# Fitting a minibinder to the surface of CheW2

The binder in this study covers a patch of the bacterial chemotaxis protein CheW2 where several strands meet a short helix and a loop. Isoleucine, methionine and phenylalanine side chains lie there among lysines, a glutamine and exposed backbone groups.

Target sequence: MSSLVRLLGFSLSGQRYALHLDAVDRVISSVEITRLPNAPDIVLGVVNVQGRVLPVFNIRKRFGIPDKEIDLTDHLIIAHTIRRTVILLTDSVNGVIECSEQEVTKTEKIIPGMGYIEGIVKFENGMIFIHDLNQFLSLDEEKALDDALYQ

Starting minibinder, 68 residues: SMTKKEILEILREALEEFKEYVEEKDEDDEDEEDEEILILLAEYILENPNALNDRDLRKLIEAIRARQ

Folding the sequences together gives this model.
């Protein structure tokens, strides 16, 4: 029996992406994001979640997707990396996807050096791009974020 | 530097060359599954051009050409 992969699906401008479900803490409705001076450009700001100040990532900028204004229908994914808890701003959350490990194509295997997409799952007439949050910030960006948060 | 339209035209040409390469290969190729996924991905991107940024689009083109 092949291992199951559990993913949380989300959308940006009609393209489906996913995170490994184990990286996801929860999903909440979009709330006001407070500007964080001196943060890296790919950080939209911060949100206070139950007393924790968490950075909100502009994943559109990192993926090269055109910007849009934040909408009340947007969703925030609270997730963790090896380094920190972060928030992703998404257009919508599509739900949990279960597939076999064999259905996931590792991008490094077929397209060496592919940026922020670690895997691809084919479905019906589309593709879901699996993102590895641990690769989202460079080491310099991690330092700049820490400096902006903790001065 | 190239516009996204120009990069997509290069992808279209690379894909057509790759399809011919794959059709002419020996049928016992162990890479057939990877090649099929590359073809499907390239076809998907040509119909959904904003699904990849320009950098990753160039990486896709490079990967297709490296297999020939």
């Amino acid at each position: 029996m092949s291992s199951l992969v559990r993913l949380l699906g989300f959308s940006l401008s009609g393209q489906r992406y996913a995170l490994h479900l184990d990286a996801v803490d929860r999903v909440i409705s979009s709330v006001e994001i407070t500007r964080l001076p001196n943060a890296p450009d790919i950080v939209l700001g911060v949100v206070n979640v139950q007393g924790r100040v968490l950075p909100v990532f502009n994943i559109r900028k990192r993926f090269g997707i055109p910007d849009k204004e934040i909408d009340l229908t947007d969703h925030l994914i609270i997730a963790h990396t090896i380094r920190r808890t972060v928030i992703l701003l998404t257009d919508s959350v599509n739900g949990v996807i279960e597939c076999s490990e064999q259905e996931v194509t590792k991008t490094e295997k077929i397209i060496p050096g592919m940026g922020y997409i670690e895997g691809i799952v084919k479905f019906e007439n589309g593709m879901i791009f699996i993102h590895d949050l641990n690769q989202f910030l460079s080491l310099d960006e991690e330092k700049a974020l820490d400096d902006a948060l903790y001065q | 530097s190239m516009t996204k339209k120009e990069i997509l035209e290069i992808l279209r040409e690379a894909l057509e060359e790759f399809k011919e390469y794959v059709e002419e290969k020996d049928e016992d190729d162990e890479d057939e599954e990877d090649e099929e996924i590359l073809i499907l991905l390239a076809e998907y991107i040509l119909e959904n051009p904003n699904a990849l940024n320009d950098r990753d689009l160039r990486k896709l083109i490079e990967a297709i050409r490296a297999r020939q």

The binder meets this surface with its second helix, its third helix and the loop between them. Each round edits the incumbent, the best design so far, and edited positions always belong to the binder. All structures and outcomes here are predictions from a model, with no experiment behind them.

## Round 1: N53I, A63I, R67E

The edits are N to I at position 53 in the loop, and A to I at position 63 and R to E at position 67 in the third helix. Binder N53 rests on target F63, binder A63 meets target I111, and R67 grazes target K109 and I110.

The variant ranks far lower. Both isoleucines keep the old partners, but E67 has no steady contact and binder R55 loses its hydrogen bond to the target G113 backbone. Added bulk or reversed charge may unsettle the third helix.

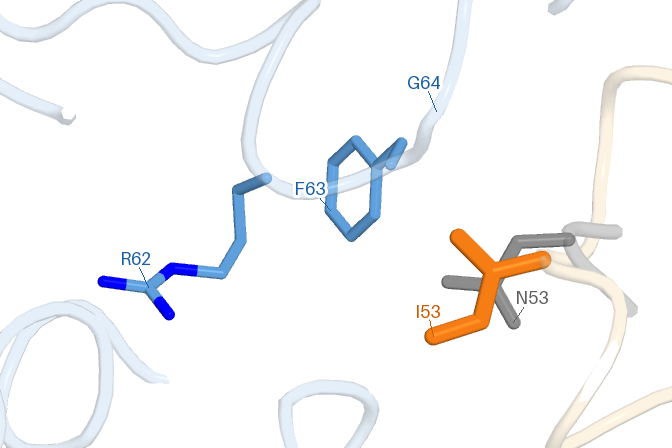
N to I at position 53 beside target R62, F63 and G64, with the old side chain gray, the new one orange and target residues blue. Throughout, dashed lines are the polar contacts of just the one model drawn; the text follows the consensus of the predictions, so the two can differ.

## Round 2: D34N, Y44N

The second helix takes D to N at position 34 and Y to N at position 44. D34 forms a salt bridge with target K109, while Y44 hydrogen-bonds to target Q15 and covers G126 and M127.

The pair is predicted to be harmless, and the incumbent stays. The salt bridge goes, but N44 retains the hydrogen bond. New bonds from the binder's loop backbone to target Y17 and F63 may offset the loss.

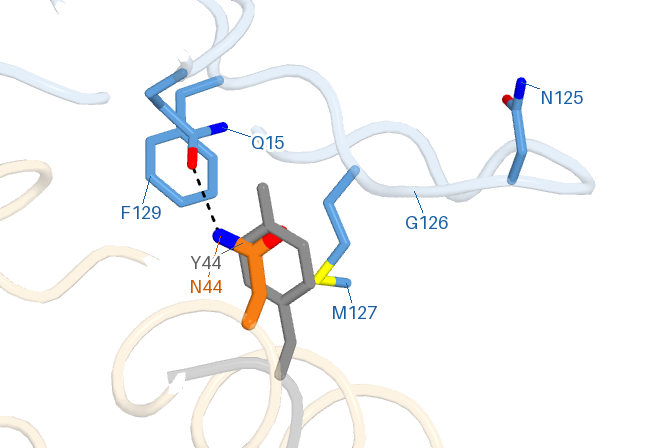
Y to N at position 44, with target Q15, G126, M127 and F129.

## Round 3: L40Y, K59Y, R67Q

This round combines L to Y at position 40, K to Y at position 59 and R to Q at position 67. L40 touches target K122, K59 touches G113, and R67 skims K109 and I110.

The predicted effect is neutral, so nothing is kept. Y40 hydrogen-bonds to the target backbone at F123 and G126, and Y59 reaches M114. Binder R55 again loses its bond to G113, perhaps cancelling these gains.

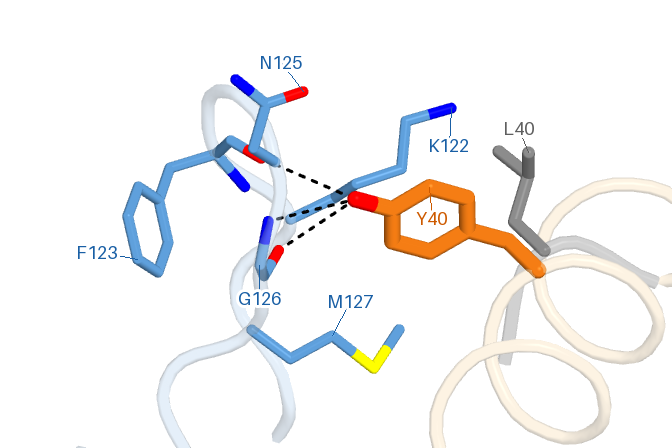
L to Y at position 40, with target K122, F123, G126 and M127.

## Round 4: D34S, I37N, K59E, L60D

The edits are D to S at position 34, I to N at position 37, K to E at position 59 and L to D at position 60. The old residues contact target K109, T105, G113 and I111, respectively.

The modelled interaction gets much weaker, and no reliable arrangement of the complex emerges. A plausible cause is that two hydrophobic contacts turn polar, with a carboxylate now facing target I111.

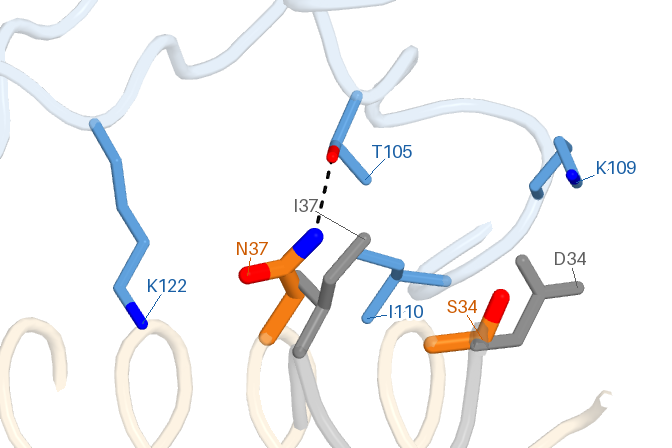
I to N at position 37 and D to S at position 34, with target T105, K109, I110 and K122.

## Round 5: D34E, L41A, L52H

Here the binder takes D to E at position 34, L to A at position 41 and L to H at position 52. D34 pairs with target K109, L41 lies on the strand residues I120, M127 and F129, and the loop's L52 also meets F129.

The variant ranks higher and becomes the incumbent. H52 hydrogen-bonds to target Q15 in place of binder Y44, although E34 loses the salt bridge and A41 only brushes M127. The smaller side chain may let the helix settle differently, since binder I37, L38 and I45 gain contacts with target K122, I110 and F129.

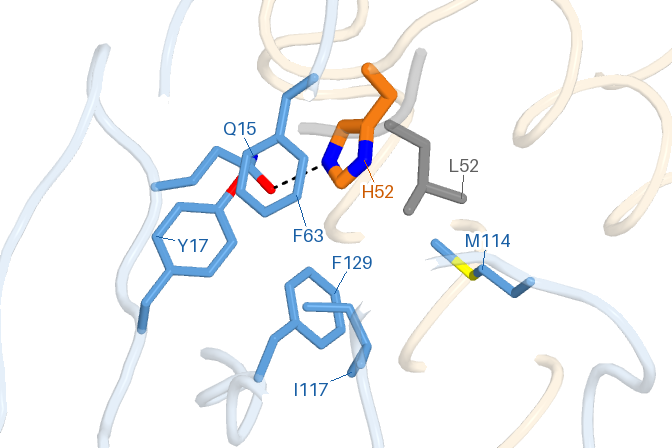
L to H at position 52, with target Q15, Y17, M114 and F129.

## Round 6: I37Y, A41W

Two aromatics enter the second helix: I to Y at position 37 and A to W at position 41. I37 sits against target T105 and K122, and A41 lies just within reach of M127.

The pair is predicted to destabilize the complex greatly, leaving the binder's placement uncertain. Two large rings a turn apart probably exceed the room over the strands.

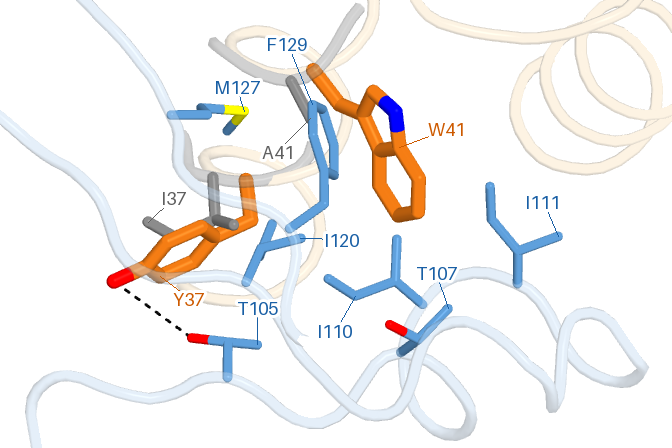
I to Y at position 37 and A to W at position 41, with target T105, I120, M127 and F129.

## Round 7: I37E, A41G, I45M

The same helix receives I to E at position 37, A to G at position 41 and I to M at position 45. I37 contacts target T105 and K122, A41 grazes M127, and I45 leans on F129.

The predicted effect is strongly negative. There is no dependable structure to inspect, but glycine may loosen the helix while glutamate removes hydrophobic packing.

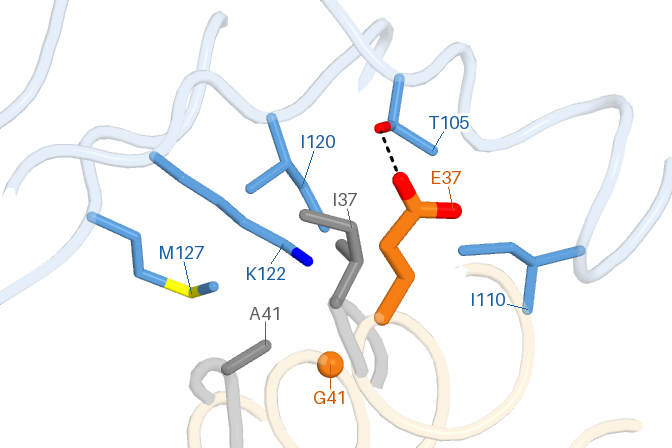
I to E at position 37 and A to G at position 41, with target T105, I120, K122 and M127.

## Round 8: E36H, I37A, N48I

The edits are E to H at position 36, I to A at position 37 and N to I at position 48. E36 forms a salt bridge with target K122, which I37 also touches. In the loop, N48 hydrogen-bonds to the target S13 backbone.

This design ranks far below the incumbent and cannot be placed with confidence. Removing a charge pair, a packing group and a hydrogen-bonding amide together probably costs too much.

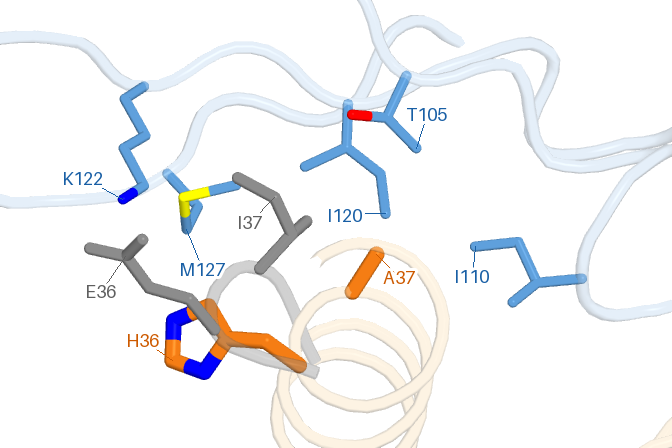
I to A at position 37 and E to H at position 36, with target T105, I120 and K122.

## Round 9: E34D, D56Q

This round makes E to D at position 34 and D to Q at position 56. E34 touches target I110, while D56, in the third helix, lies on M114 and hydrogen-bonds to the G115 backbone.

The edits are predicted to stabilize the complex, and both are carried forward. D34 recovers the salt bridge with target K109, and Q56 keeps its predecessor's contacts. The shorter acid seems better placed for the lysine, though its contribution cannot be separated from the glutamine's.

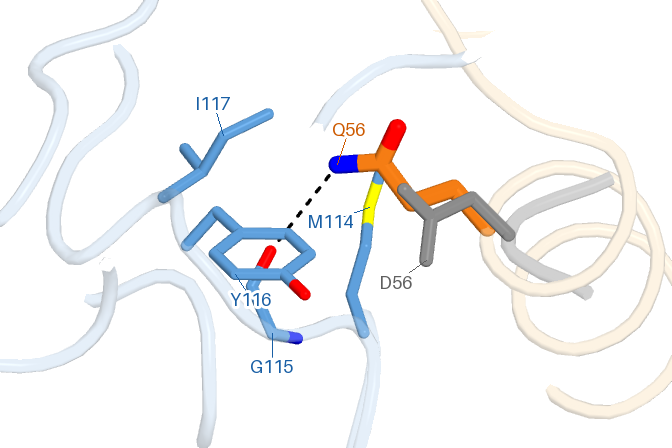
D to Q at position 56, with target M114, G115, Y116 and I117.

## Round 10: Y44H, I45V, N48D, N50Y

The edits are Y to H at position 44, I to V at position 45, N to D at position 48 and N to Y at position 50. Y44 covers target G126, M127 and F129, and I45 shares F129. N48 touches target Q15, and N50 grazes target I65.

The modelled interaction weakens sharply, with no trustworthy binding geometry. Smaller side chains at 44 and 45 may leave the hydrophobic strand surface poorly covered.

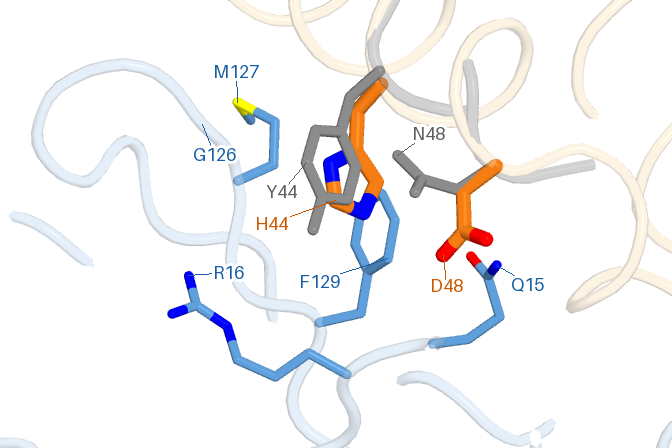
Y to H at position 44 and N to D at position 48, laid onto the incumbent's pose near target Q15, M127 and F129.

## Round 11: L40F, N53S, K59E, L60F

The binder takes L to F at position 40, N to S at position 53, K to E at position 59 and L to F at position 60. On the target, L40 meets K122 and M127, N53 brushes R62, F63 and Y116, K59 covers G113 and M114, and L60 touches I111.

The set is predicted to be very harmful. The binder shifts, bringing F40 onto target M127 and F129 but breaking the salt bridge from D34 and parting L38 from target I111. The larger rings may push the helices out of register.

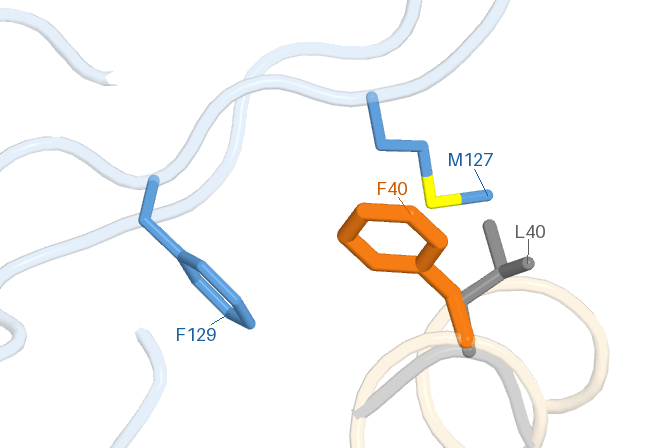
L to F at position 40 near target M127 and F129, with the old binder laid onto the new pose.

## Round 12: I37F, N50Y

The edits are I to F at position 37, which touches target T105 and K122, and N to Y at position 50, which skims target I65.

The variant ranks much lower. Yet F37 spreads across target T105, I110, I120 and M127, while Y50 lightly touches target F63 and I65. These contacts do not explain the loss, and neither edit can be blamed alone.

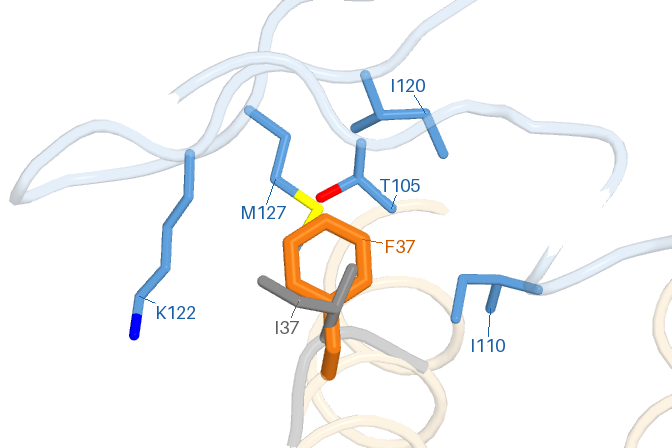
I to F at position 37, with target T105, I110, I120, K122 and M127.

## Round 13: I37N, Y44R, N53F, K59V

This round joins I to N at position 37, Y to R at position 44, N to F at position 53 and K to V at position 59. I37 meets target T105 and K122, and Y44 covers G126, M127 and F129. N53 grazes the area around target F63, and K59 lies along G113 and M114.

The predicted effect is heavily negative, and the binding mode is unresolved. Asparagine and arginine are probably poor substitutes for nonpolar packing on the strands.

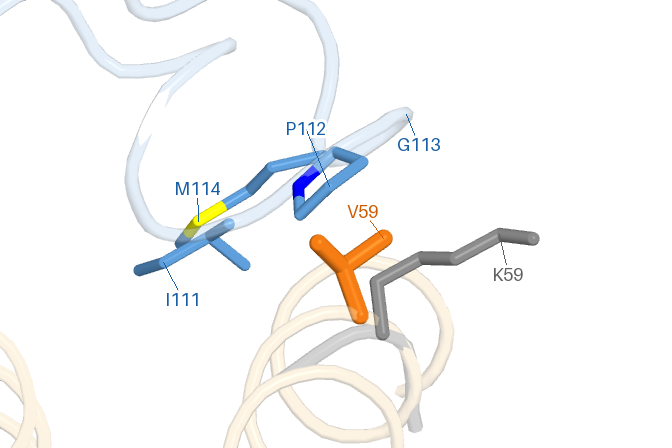
K to V at position 59, laid onto the incumbent's pose beside target I111, P112, G113 and M114.

## Round 14: I37F, L40E, A41V, H52L

The edits are I to F at position 37, L to E at position 40, A to V at position 41 and H to L at position 52. I37 and L40 both touch target K122, while A41 and H52 both rest on F129.

The modelled interaction gets stronger, and all four edits pass into the new incumbent. F37 spans target T105, I110, I120, K122 and M127, and E40 takes over the K122 salt bridge from binder E36. V41 meets target I120 and M127, L52 bridges M114 and F129, and binder Y44 regains its bond to target Q15.

Fuller hydrophobic packing beside a charge pair is the likely benefit. Since F37 also appears in round 12, its value seems to depend on the accompanying edits.

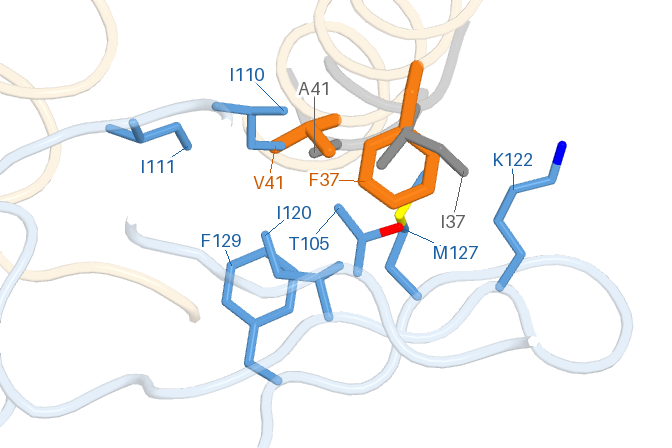
I to F at position 37 and A to V at position 41, with target T105, I110, I120, K122 and M127.

## Round 15: L38G, V41I, R55F, R67K

The binder takes L to G at position 38, V to I at position 41, R to F at position 55 and R to K at position 67. L38 touches target I111, and V41 touches I120 and M127. R55 hydrogen-bonds to the target backbone at G113 and M114, and R67 grazes K109 and I110.

A large destabilization is predicted. I41 gains contacts, but G38 and F55 hardly reach the target. Losing the leucine's packing and the arginine's hydrogen bonds probably outweighs any gain.

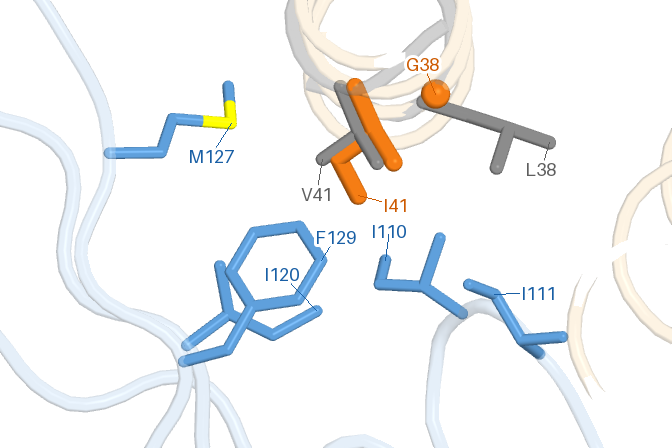
V to I at position 41 and L to G at position 38, with target I110, I111, I120 and M127.

## Round 16: A63Y, R67W

The third helix receives A to Y at position 63 and R to W at position 67. A63 sits against target I111, and R67 skims K109 and I110.

The design ranks lower. Y63 lies on target I110 and P112 instead, W67 finds no steady partner, and binder L38 also leaves I111. A small residue at 63 may let both helices close around that isoleucine.

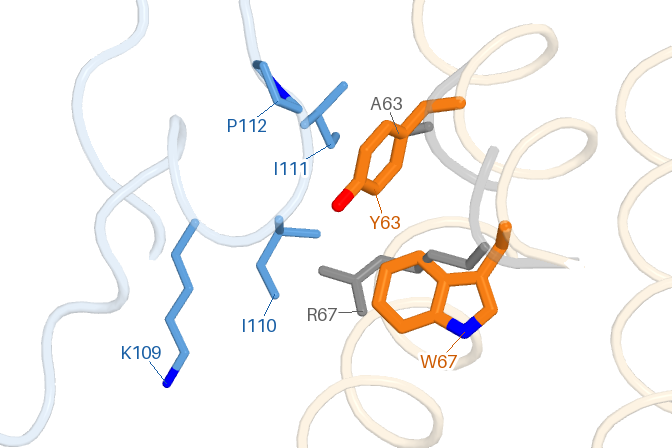
A to Y at position 63 and R to W at position 67, with target K109, I110, I111 and P112.

## Round 17: L38Q, V41D, A63M, R67H

The edits are L to Q at position 38, V to D at position 41, A to M at position 63 and R to H at position 67. L38 and A63 share target I111, V41 covers I120 and M127, and R67 brushes K109 and I110.

The combination is predicted to be severely harmful, and no well-defined complex results. Burying aspartate against nonpolar strand residues is a likely cost, as is a polar amide beside target I111.

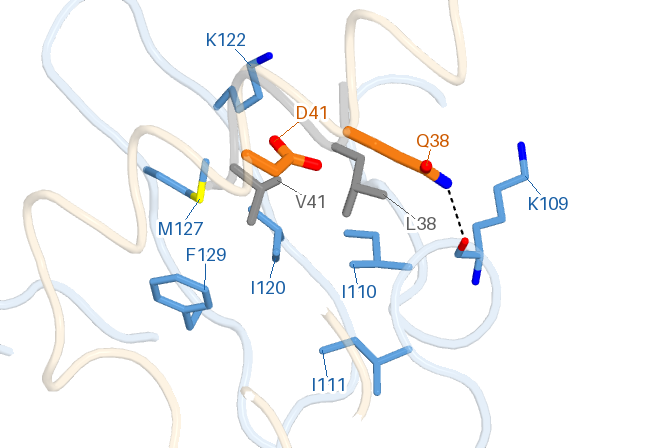
V to D at position 41 and L to Q at position 38, with target I110, I111, I120 and M127.

## Round 18: F37W, N53S, L60F

This round makes F to W at position 37, N to S at position 53 and L to F at position 60. F37 covers the patch around target I120, N53 hydrogen-bonds to the target R62 backbone, and L60 touches I111.

The modelled interaction gets weaker. W37 adds a hydrogen bond to target T105 and F60 reaches M114, but S53 lacks the backbone bond. Binder D34 loses its salt bridge and R55 its bond to target G113, suggesting that extra bulk displaces polar contacts elsewhere.

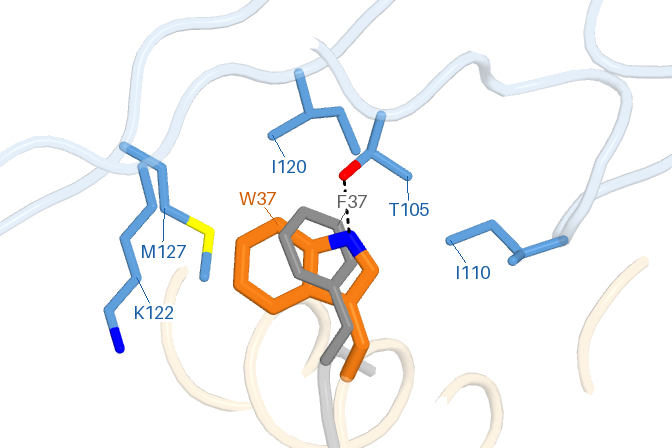
F to W at position 37, with target T105, I110, I120, K122 and M127.

## Round 19: N50L, N53Y, Q56T

The edits are N to L at position 50, N to Y at position 53 and Q to T at position 56. N50 touches target Q15 and I65, and its backbone bonds to target Y17. N53 and Q56 hydrogen-bond to the target backbone at R62 and G115, respectively.

The predicted effect is negative. L50 preserves the old contacts, while Y53 and T56 both reach target Y116 but give up their backbone bonds. Binder R55 also releases G113. The added packing apparently fails to repay the lost hydrogen bonds.

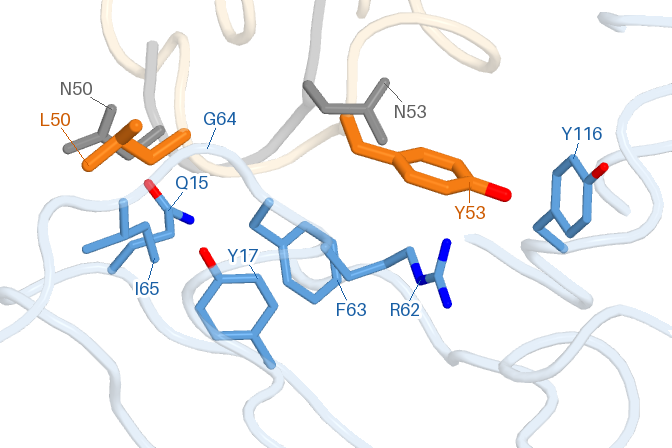
N to L at position 50 and N to Y at position 53, with target Q15, Y17, R62, F63, I65 and Y116.

## The resulting design

The best design is the incumbent from round 14, which ranks far higher than the start.

Final sequence: SMTKKEILEILREALEEFKEYVEEKDEDDEDEEDEEFLIEVAEYILENPNALNDRQLRKLIEAIRARQ

It carries I to F at position 37, L to E at position 40, L to V at position 41 (by way of alanine) and D to Q at position 56. Positions 34 and 52 have returned to their starting residues.

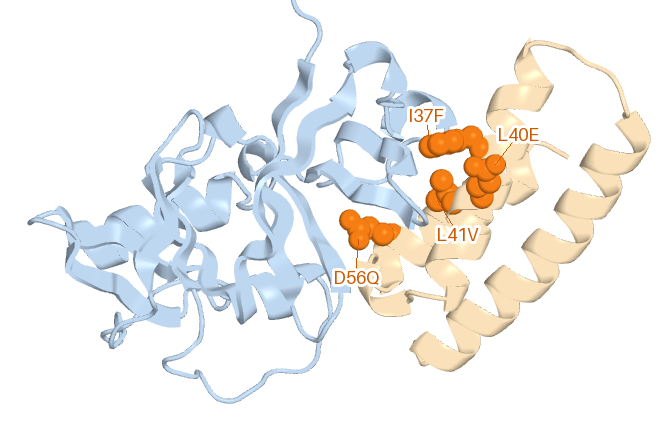
The whole final complex, with the target pale blue, the binder pale orange and side chains that differ from the start as orange spheres.

## What CheW2 wants from a binder

Every round changes several residues, so preferences at single positions are inferences. The predictions favor a closely fitted hydrophobic face over target I120, M127 and F129: phenylalanine at binder position 37 together with a compact valine at 41, extended by Y44, I45 and L52. Position 44 also tolerates asparagine in one setting. Binder L38, L60 and a small A63 surround target I111.

Around this core, the predictions favor aspartate at 34 and glutamate at 40, facing target K109 and K122. They also favor side chains that hydrogen-bond to exposed target backbone: N53 to R62, R55 to G113 and M114, and Q56 to G115.

Designs rank lower when they put small polar or charged residues at 37, 38, 41 or 60, glycine in the second helix, or tyrosine at 50. The same holds for excess bulk, such as tryptophan at 37 or 41, phenylalanine at 60, or a large residue at 63. On this surface, the predictions favor added packing that leaves the surrounding salt bridges and backbone hydrogen bonds satisfied.